# Shaping a minibinder against a DUF3006 family protein

## The starting design and how it sat

The starting design was a helical minibinder of 89 residues, and its target was a DUF3006 family protein from Planococcaceae. All structures and binding effects described here were computed, not measured.

Target sequence: MRDTMTKYTIDRMEDGYYVLLDREDEEQEWLLPVTAVIGDVEEGDIVSVTVCETEENRTYELTRHEEERKAQEDYVRQLLEKLQKKNKKDV

Starting binder: MSRIEKFFENEKVRKFLEKYGSKEAEEVLRAYLRQIGAYSLAEVILENEDDIEEYLKELLKDAFAYYAKKGRSTEKVAEARDNFLEKLQ

Here is the predicted structure of the unmutated complex.
């Protein structure tokens, strides 16, 4: 059994919260207070969430799936090139 | 507001969806853009006003194909796709 942790997309930051969308069920939003998040993330990042709880606080460690995000960005770049080639005959 | 949310508020995008789309098509396209992480692509499409309709046609075709591949194409979604394709002819 390989890595089966739930993955989320960072969709936006709204009113002091990151809004995470479950990649397998986009209707499921998870709002994480920015002040409780550990990790540098941006809109579009694919992350896993580790919940760290103490007696006083709950924090969320976000781990980016960099290879997966890069594959997405490559896919999107190819899509854009396809669209532009159609209009410009550019190789 | 995210770049994808801004995309769907653009007047030319709204006109495209009125002419070729539907509520279901809009939902499919939004979910597709989020799933592939196309936040920067949304901005690029809006910057190319003269080509925006052609970009949107191809993008919506890709979105419907994505849903069909995942086995998430409901009867309403399939009908929306067929109506869209008919309008392209």

The binder spanned two kinds of surface. On the target's polar strands and loops, binder R3, E5 and R34 formed salt bridges with target E43, R12 and D11, respectively, and binder Y39 hydrogen-bonded to D11. Hydrogen bonds involving the backbone linked binder Q35 to target R23 and Q72, and binder G37 to target R69.

Along a helical stretch of the target, binder I36, L41, V44 and Y55 covered a hydrophobic stripe made of Y75, V76, L79, L80 and L83. Beside it, binder E58 and D62 paired with target K86 and K82.

Each mutant was built from, and compared with, the best design so far, called the reference. Mutated positions always belong to the binder.

## I36Y/E58V/L59D

I36 lay against target Y75 and V76, E58 met target L83 and K86, and L59 grazed target L79. Given these mutations, the model expected greatly diminished binding. It could not place the mutant reliably, so the new contacts were unknown. A bulky ring at 36 or a charge at 59 may have suited the hydrophobic stripe poorly.

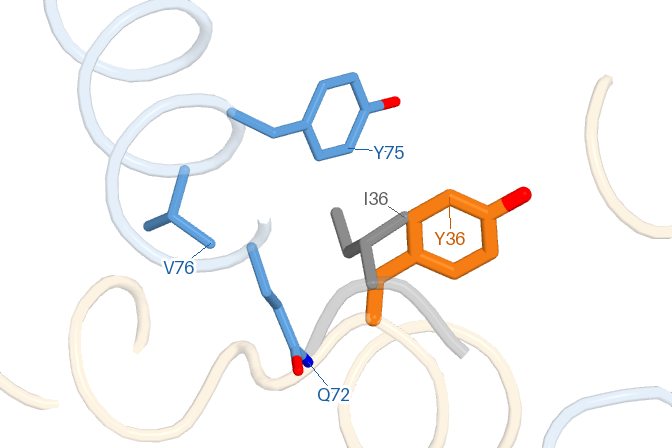
I36Y beside target Q72, Y75 and V76, with the old side chain gray, the new one orange and target residues blue. Throughout, dashed lines are the polar contacts of just the one model drawn; the text goes by what most predictions agree on, which may be fewer bonds.

## I36S/V44W/Y55T

All three original residues touched the target's stripe: I36 at Y75 and V76, V44 at L80, and Y55 at L83. Predicted engagement waned sharply, and no dependable arrangement emerged. Serine and threonine offer less nonpolar surface, while tryptophan needs much more room than valine, so both gaps and crowding were plausible.

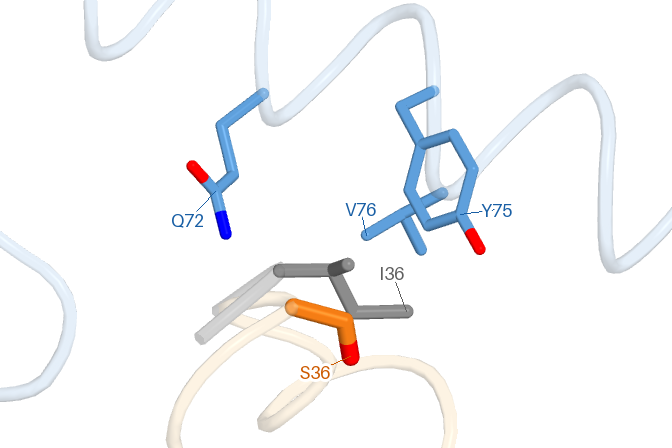
I36S with target Q72, Y75 and V76.

## A31V/R34A/E58K

A31 brushed target E26, R34 paired with target D11 and rested on L21, and E58 paired with target K86. With these changes, the binder was predicted to bind far worse. Its placement was uncertain, but alanine cannot keep a salt bridge, and lysine at 58 could have turned attraction to target K86 into repulsion.

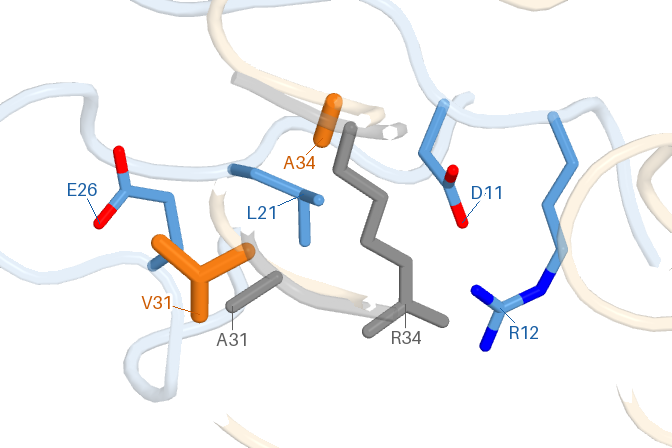
R34A and A31V with target D11, R12, L21 and E26.

## A31S/Q35E/L41V

A31 lay just within reach of target E26, Q35 bonded to target R23 and Q72, and L41 nestled among target V76, L79 and L80. The model expected much weaker binding and found no trustworthy complex. Valine may have been too short for the stripe, or glutamate at 35 repelled by nearby target E26.

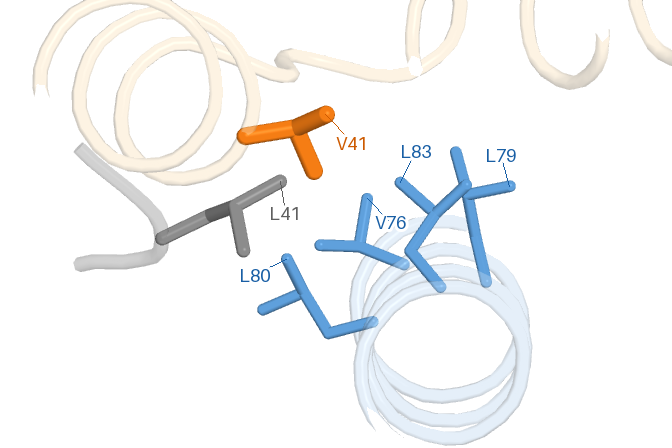
L41V with target V76, L79, L80 and L83.

## E24I/A31S/E54N

Neither E24 nor E54 had a lasting target contact, and A31 only skimmed target E26. Predicted engagement intensified, and this mutant became the reference.

S31 hydrogen-bonded to target E26, and N54 lightly touched target N87. A small hydroxyl group suits a neighbouring carboxylate, although its contribution was not isolated. The result also suggested that the previous mutant had suffered mainly from Q35E or L41V.

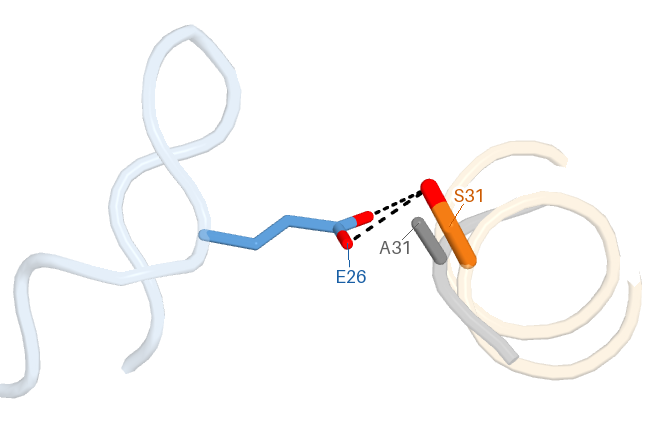
A31S with target E26.

## R3H/R34M/L59A

R3 and R34 formed salt bridges with target E43 and D11, while L59 grazed target L79 and L83. The mutant was predicted to bind far worse and could not be positioned with confidence. Methionine is neutral and histidine usually so, which made lost charge pairing a likely cause.

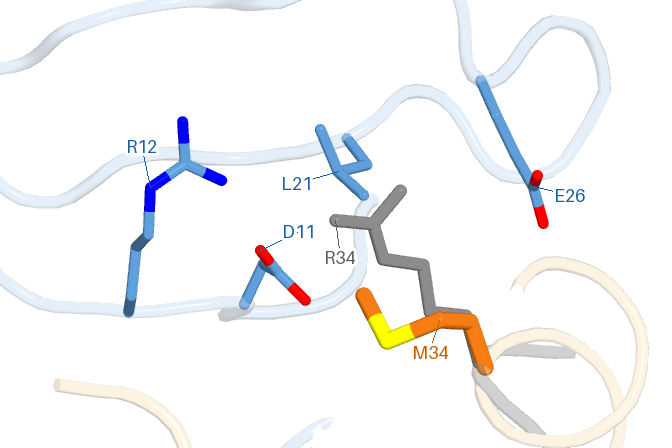
R34M, laid onto the reference's pose, with target D11, R12, L21 and E26.

## S31A/Q35K/N54E

S31 and Q35 both hydrogen-bonded to target E26, Q35 also held target R23 and Q72, and N54 brushed target N87. Given these mutations, expected binding was greatly diminished.

A31 lost touch with target E26, and K35 leaned on it without keeping glutamine's hydrogen bonds. Binder E5 also lost its salt bridge. Dismantling this polar network probably outweighed the hydrogen bonds gained elsewhere.

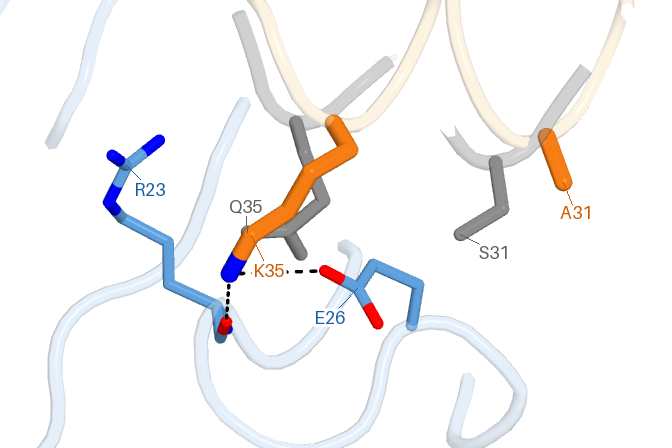
Q35K and S31A with target R23 and E26.

## R34A/N54L/D62N

R34 paired with target D11, D62 paired with target K82, and N54 skimmed target N87. Modelled engagement fell steeply, leaving no reliable pose to inspect. Removing charged partners on both target surfaces at once may have cost the binder its anchoring.

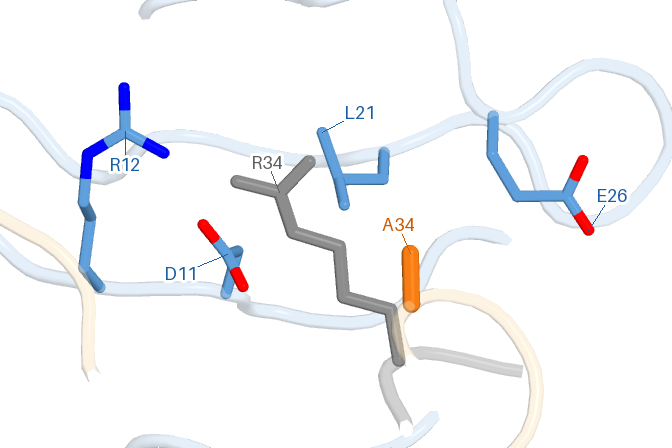
R34A with target D11, R12, L21 and E26.

## S2T/E5D/R34K

S2 touched target R12, E5 formed a salt bridge with it, and R34 met target D11 and L21. With these conservative mutations, the binder was predicted to bind far worse.

T2 kept its contact and K34 retained the salt bridge, but the shorter D5 no longer reached the target steadily. Binder Q35 and G37 lost hydrogen bonds to target R23 and R69. Preserving charge was apparently insufficient when side-chain length and shape changed.

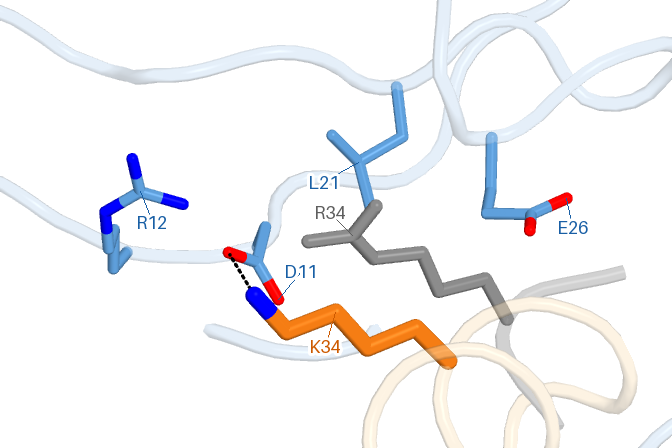
R34K with target D11, R12, L21 and E26.

## F8L/D62E/K70N

D62 formed a salt bridge with target K82, whereas F8 and K70 had no persistent target contact. The model expected improved binding, and all three mutations were carried forward.

E62 kept the bridge and also rested against target L79 and K82. Its extra methylene plausibly let it serve both the charge and the adjoining stripe, though the other mutations may have contributed. Binder E5 lost its bridge to target R12, which therefore seemed dispensable.

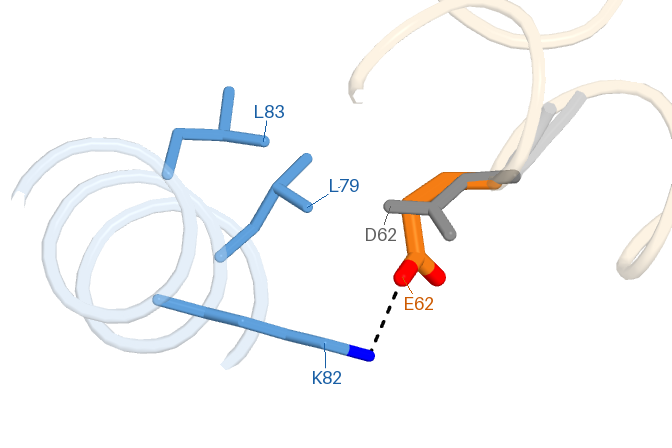
D62E with target L79, K82 and L83.

## L56A/E58D/V77I

In this reference E58 leaned on target K86, while L56 and V77 made no regular contact with the target. Predicted engagement strengthened, making this mutant the reference.

D58 lay against target L83, and binder L41 regained a contact with target L79 that the previous step had lost. These small shifts did not clearly explain the gain.

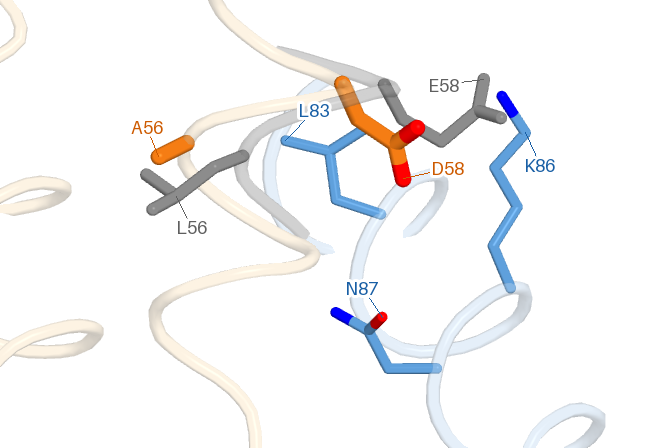
E58D and L56A with target L83, K86 and N87.

## I36V/A38V/L59F

I36 covered target Y75 and V76, A38 touched target V76, and L59 touched target L83. The mutant was predicted to bind far worse.

Both valines kept the existing partners, but F59 met target L79 and L80, while binder Y32 and L41 lost the former and V44 the latter. The larger ring may have displaced its neighbours, a reminder that extra hydrophobic bulk must also fit.

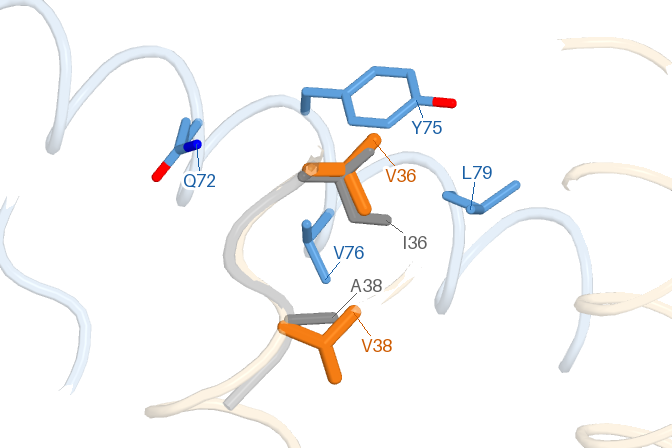
I36V and A38V with target Q72, Y75, V76 and L79.

## R3Y/I36M/L59K

R3 held target E43 through charge and hydrogen bonding, and I36 and L59 sat on the stripe. Given these mutations, the model expected much poorer binding and settled on no credible placement. Tyrosine could not replace the salt bridge, and lysine probably brought an unwelcome charge near target L83.

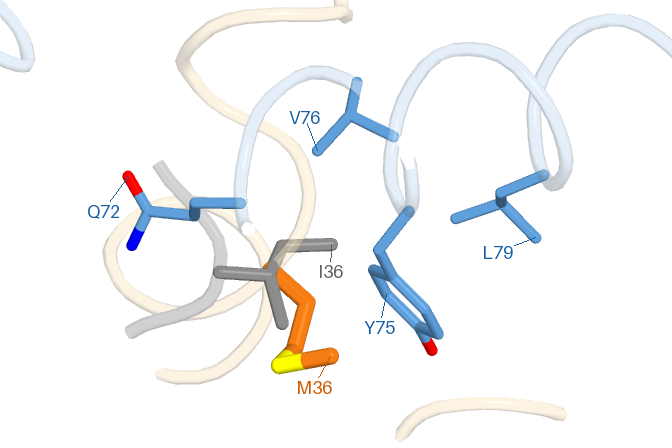
I36M, laid onto the reference's pose, with target Q72, Y75, V76 and L79.

## G37L/I45F/L59V

The backbone of G37, in a loop, bonded to target R69; I45 grazed target L80, and L59 rested on target L83. Predicted engagement waned.

L37 reached target T9, I46 and Q72 but lost the backbone bond. F45 met target L83 as V59 largely withdrew from it. The added packing apparently did not repay these losses, and the loop may have needed glycine's conformational freedom.

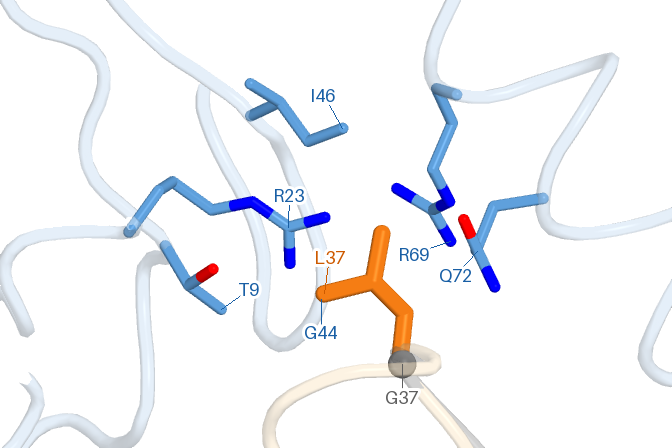
G37L with target T9, R23, G44, I46, R69 and Q72.

## I36K/D51L/E62M

I36 touched target Y75 and V76, D51 touched target N87, and E62 met target L79 and K82. With these changes, the binder was predicted to bind far worse.

The binder shifted on the target. K36 lost target V76, M62 made hydrophobic contacts but no salt bridge, and binder Q35 and G37 lost backbone hydrogen bonds. Adding charge to the stripe while removing it from the edge was a likely cause.

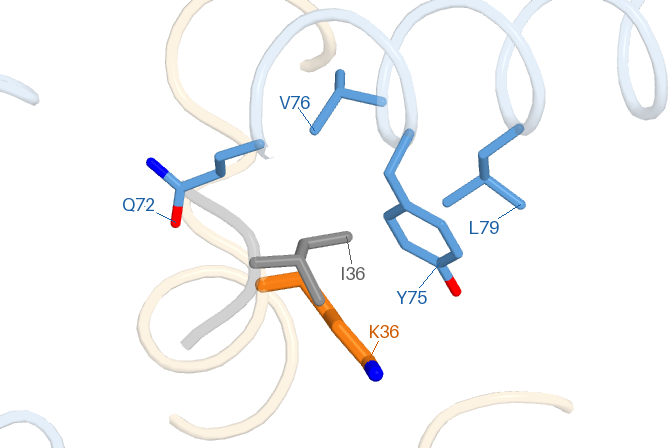
I36K with target Q72, Y75, V76 and L79.

## R34L/L41K/L59A

R34 paired with target D11, L41 sat among target V76, L79 and L80, and L59 touched target L83. Expected binding was greatly diminished, and the geometry of the complex was left uncertain. Both surfaces probably suffered, since leucine cannot pair with an acid and lysine is costly to bury among nonpolar groups.

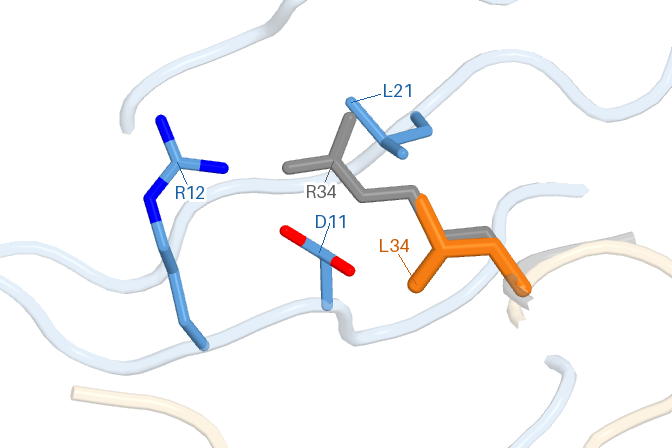
R34L, laid onto the reference's pose, with target D11, R12 and L21.

## D51N/I52L/L88I

D51 lay against target N87, while I52 and L88 had no sustained target contact. Computed engagement intensified, and the mutant became the reference.

N51 kept the same partner, so the contacts did not explain the improvement. A neutral amide may have been easier to shelter from water, or the other mutations may have adjusted the binder's own packing.

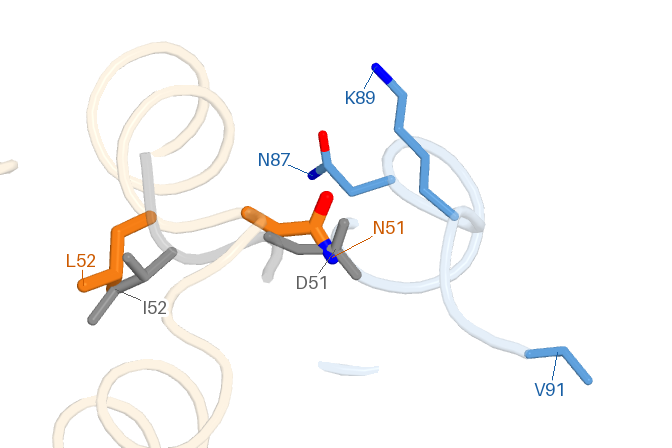
D51N and I52L with target N87, K89 and V91.

## R3P/I36L/V44I

R3 held target E43, I36 covered target Y75 and V76, and V44 touched target L80. The mutant was predicted to bind far worse.

L36 and I44 kept those hydrophobic partners, and L36 added target Q72, but P3 made no lasting contact. Binder S31 and G37 also lost their hydrogen bonds. These polar losses offered a likely explanation, although the effects of the three mutations could not be separated.

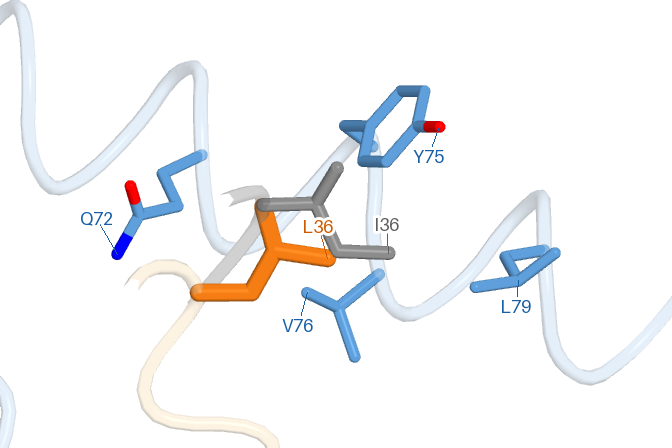
I36L with target Q72, Y75, V76 and L79.

## The final design

The best design combined E24I/A31S/E54N, F8L/D62E/K70N, L56A/E58D/V77I and D51N/I52L/L88I. Its predicted binding was far better than that of the start, and its interface was modelled with confidence.

Final binder: MSRIEKFLENEKVRKFLEKYGSKIAEEVLRSYLRQIGAYSLAEVILENEDNLENYAKDLLKEAFAYYAKNGRSTEKIAEARDNFLEKIQ

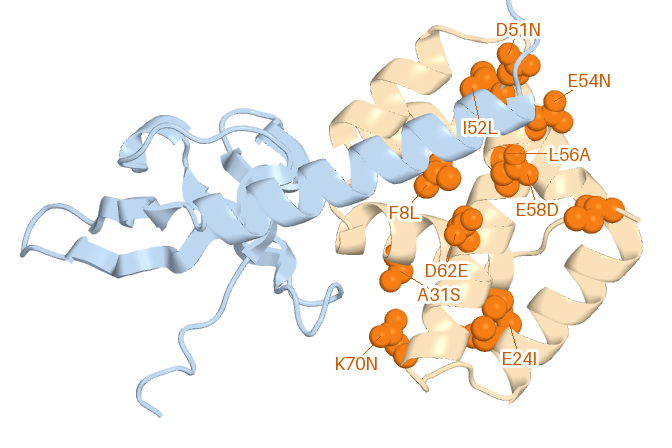
The final complex, with the target pale blue, the binder pale orange and side chains that differ from the start as orange spheres.

## What this target wants from a binder

Because mutations always came in groups, preferences at single positions remain inferences. On the polar surface, the predictions favored binder arginines at 3 and 34 for target E43 and D11. They also favored hydrogen bonds from binder S31 to target E26, Y39 to target D11, Q35 to target R23 and Q72, and G37 to target R69.

On the hydrophobic stripe, they favored keeping the binder's aliphatic I36, L41, V44 and L59, flanked by Y32 and Y55. Its edge accepted more change: the preferred design had binder glutamate at 62 reaching target L79 and K82, with short polar residues at 51, 54 and 58 around target N87.

The predictions disfavored mutants that put charge or large rings into the stripe, or that disrupted the backbone bonds of binder Q35 and G37. Every mutant that replaced binder R3, R34, Q35, I36, L41 or V44 fared far worse, even with similar side chains. The favored approach was to preserve that core and make modest changes around it.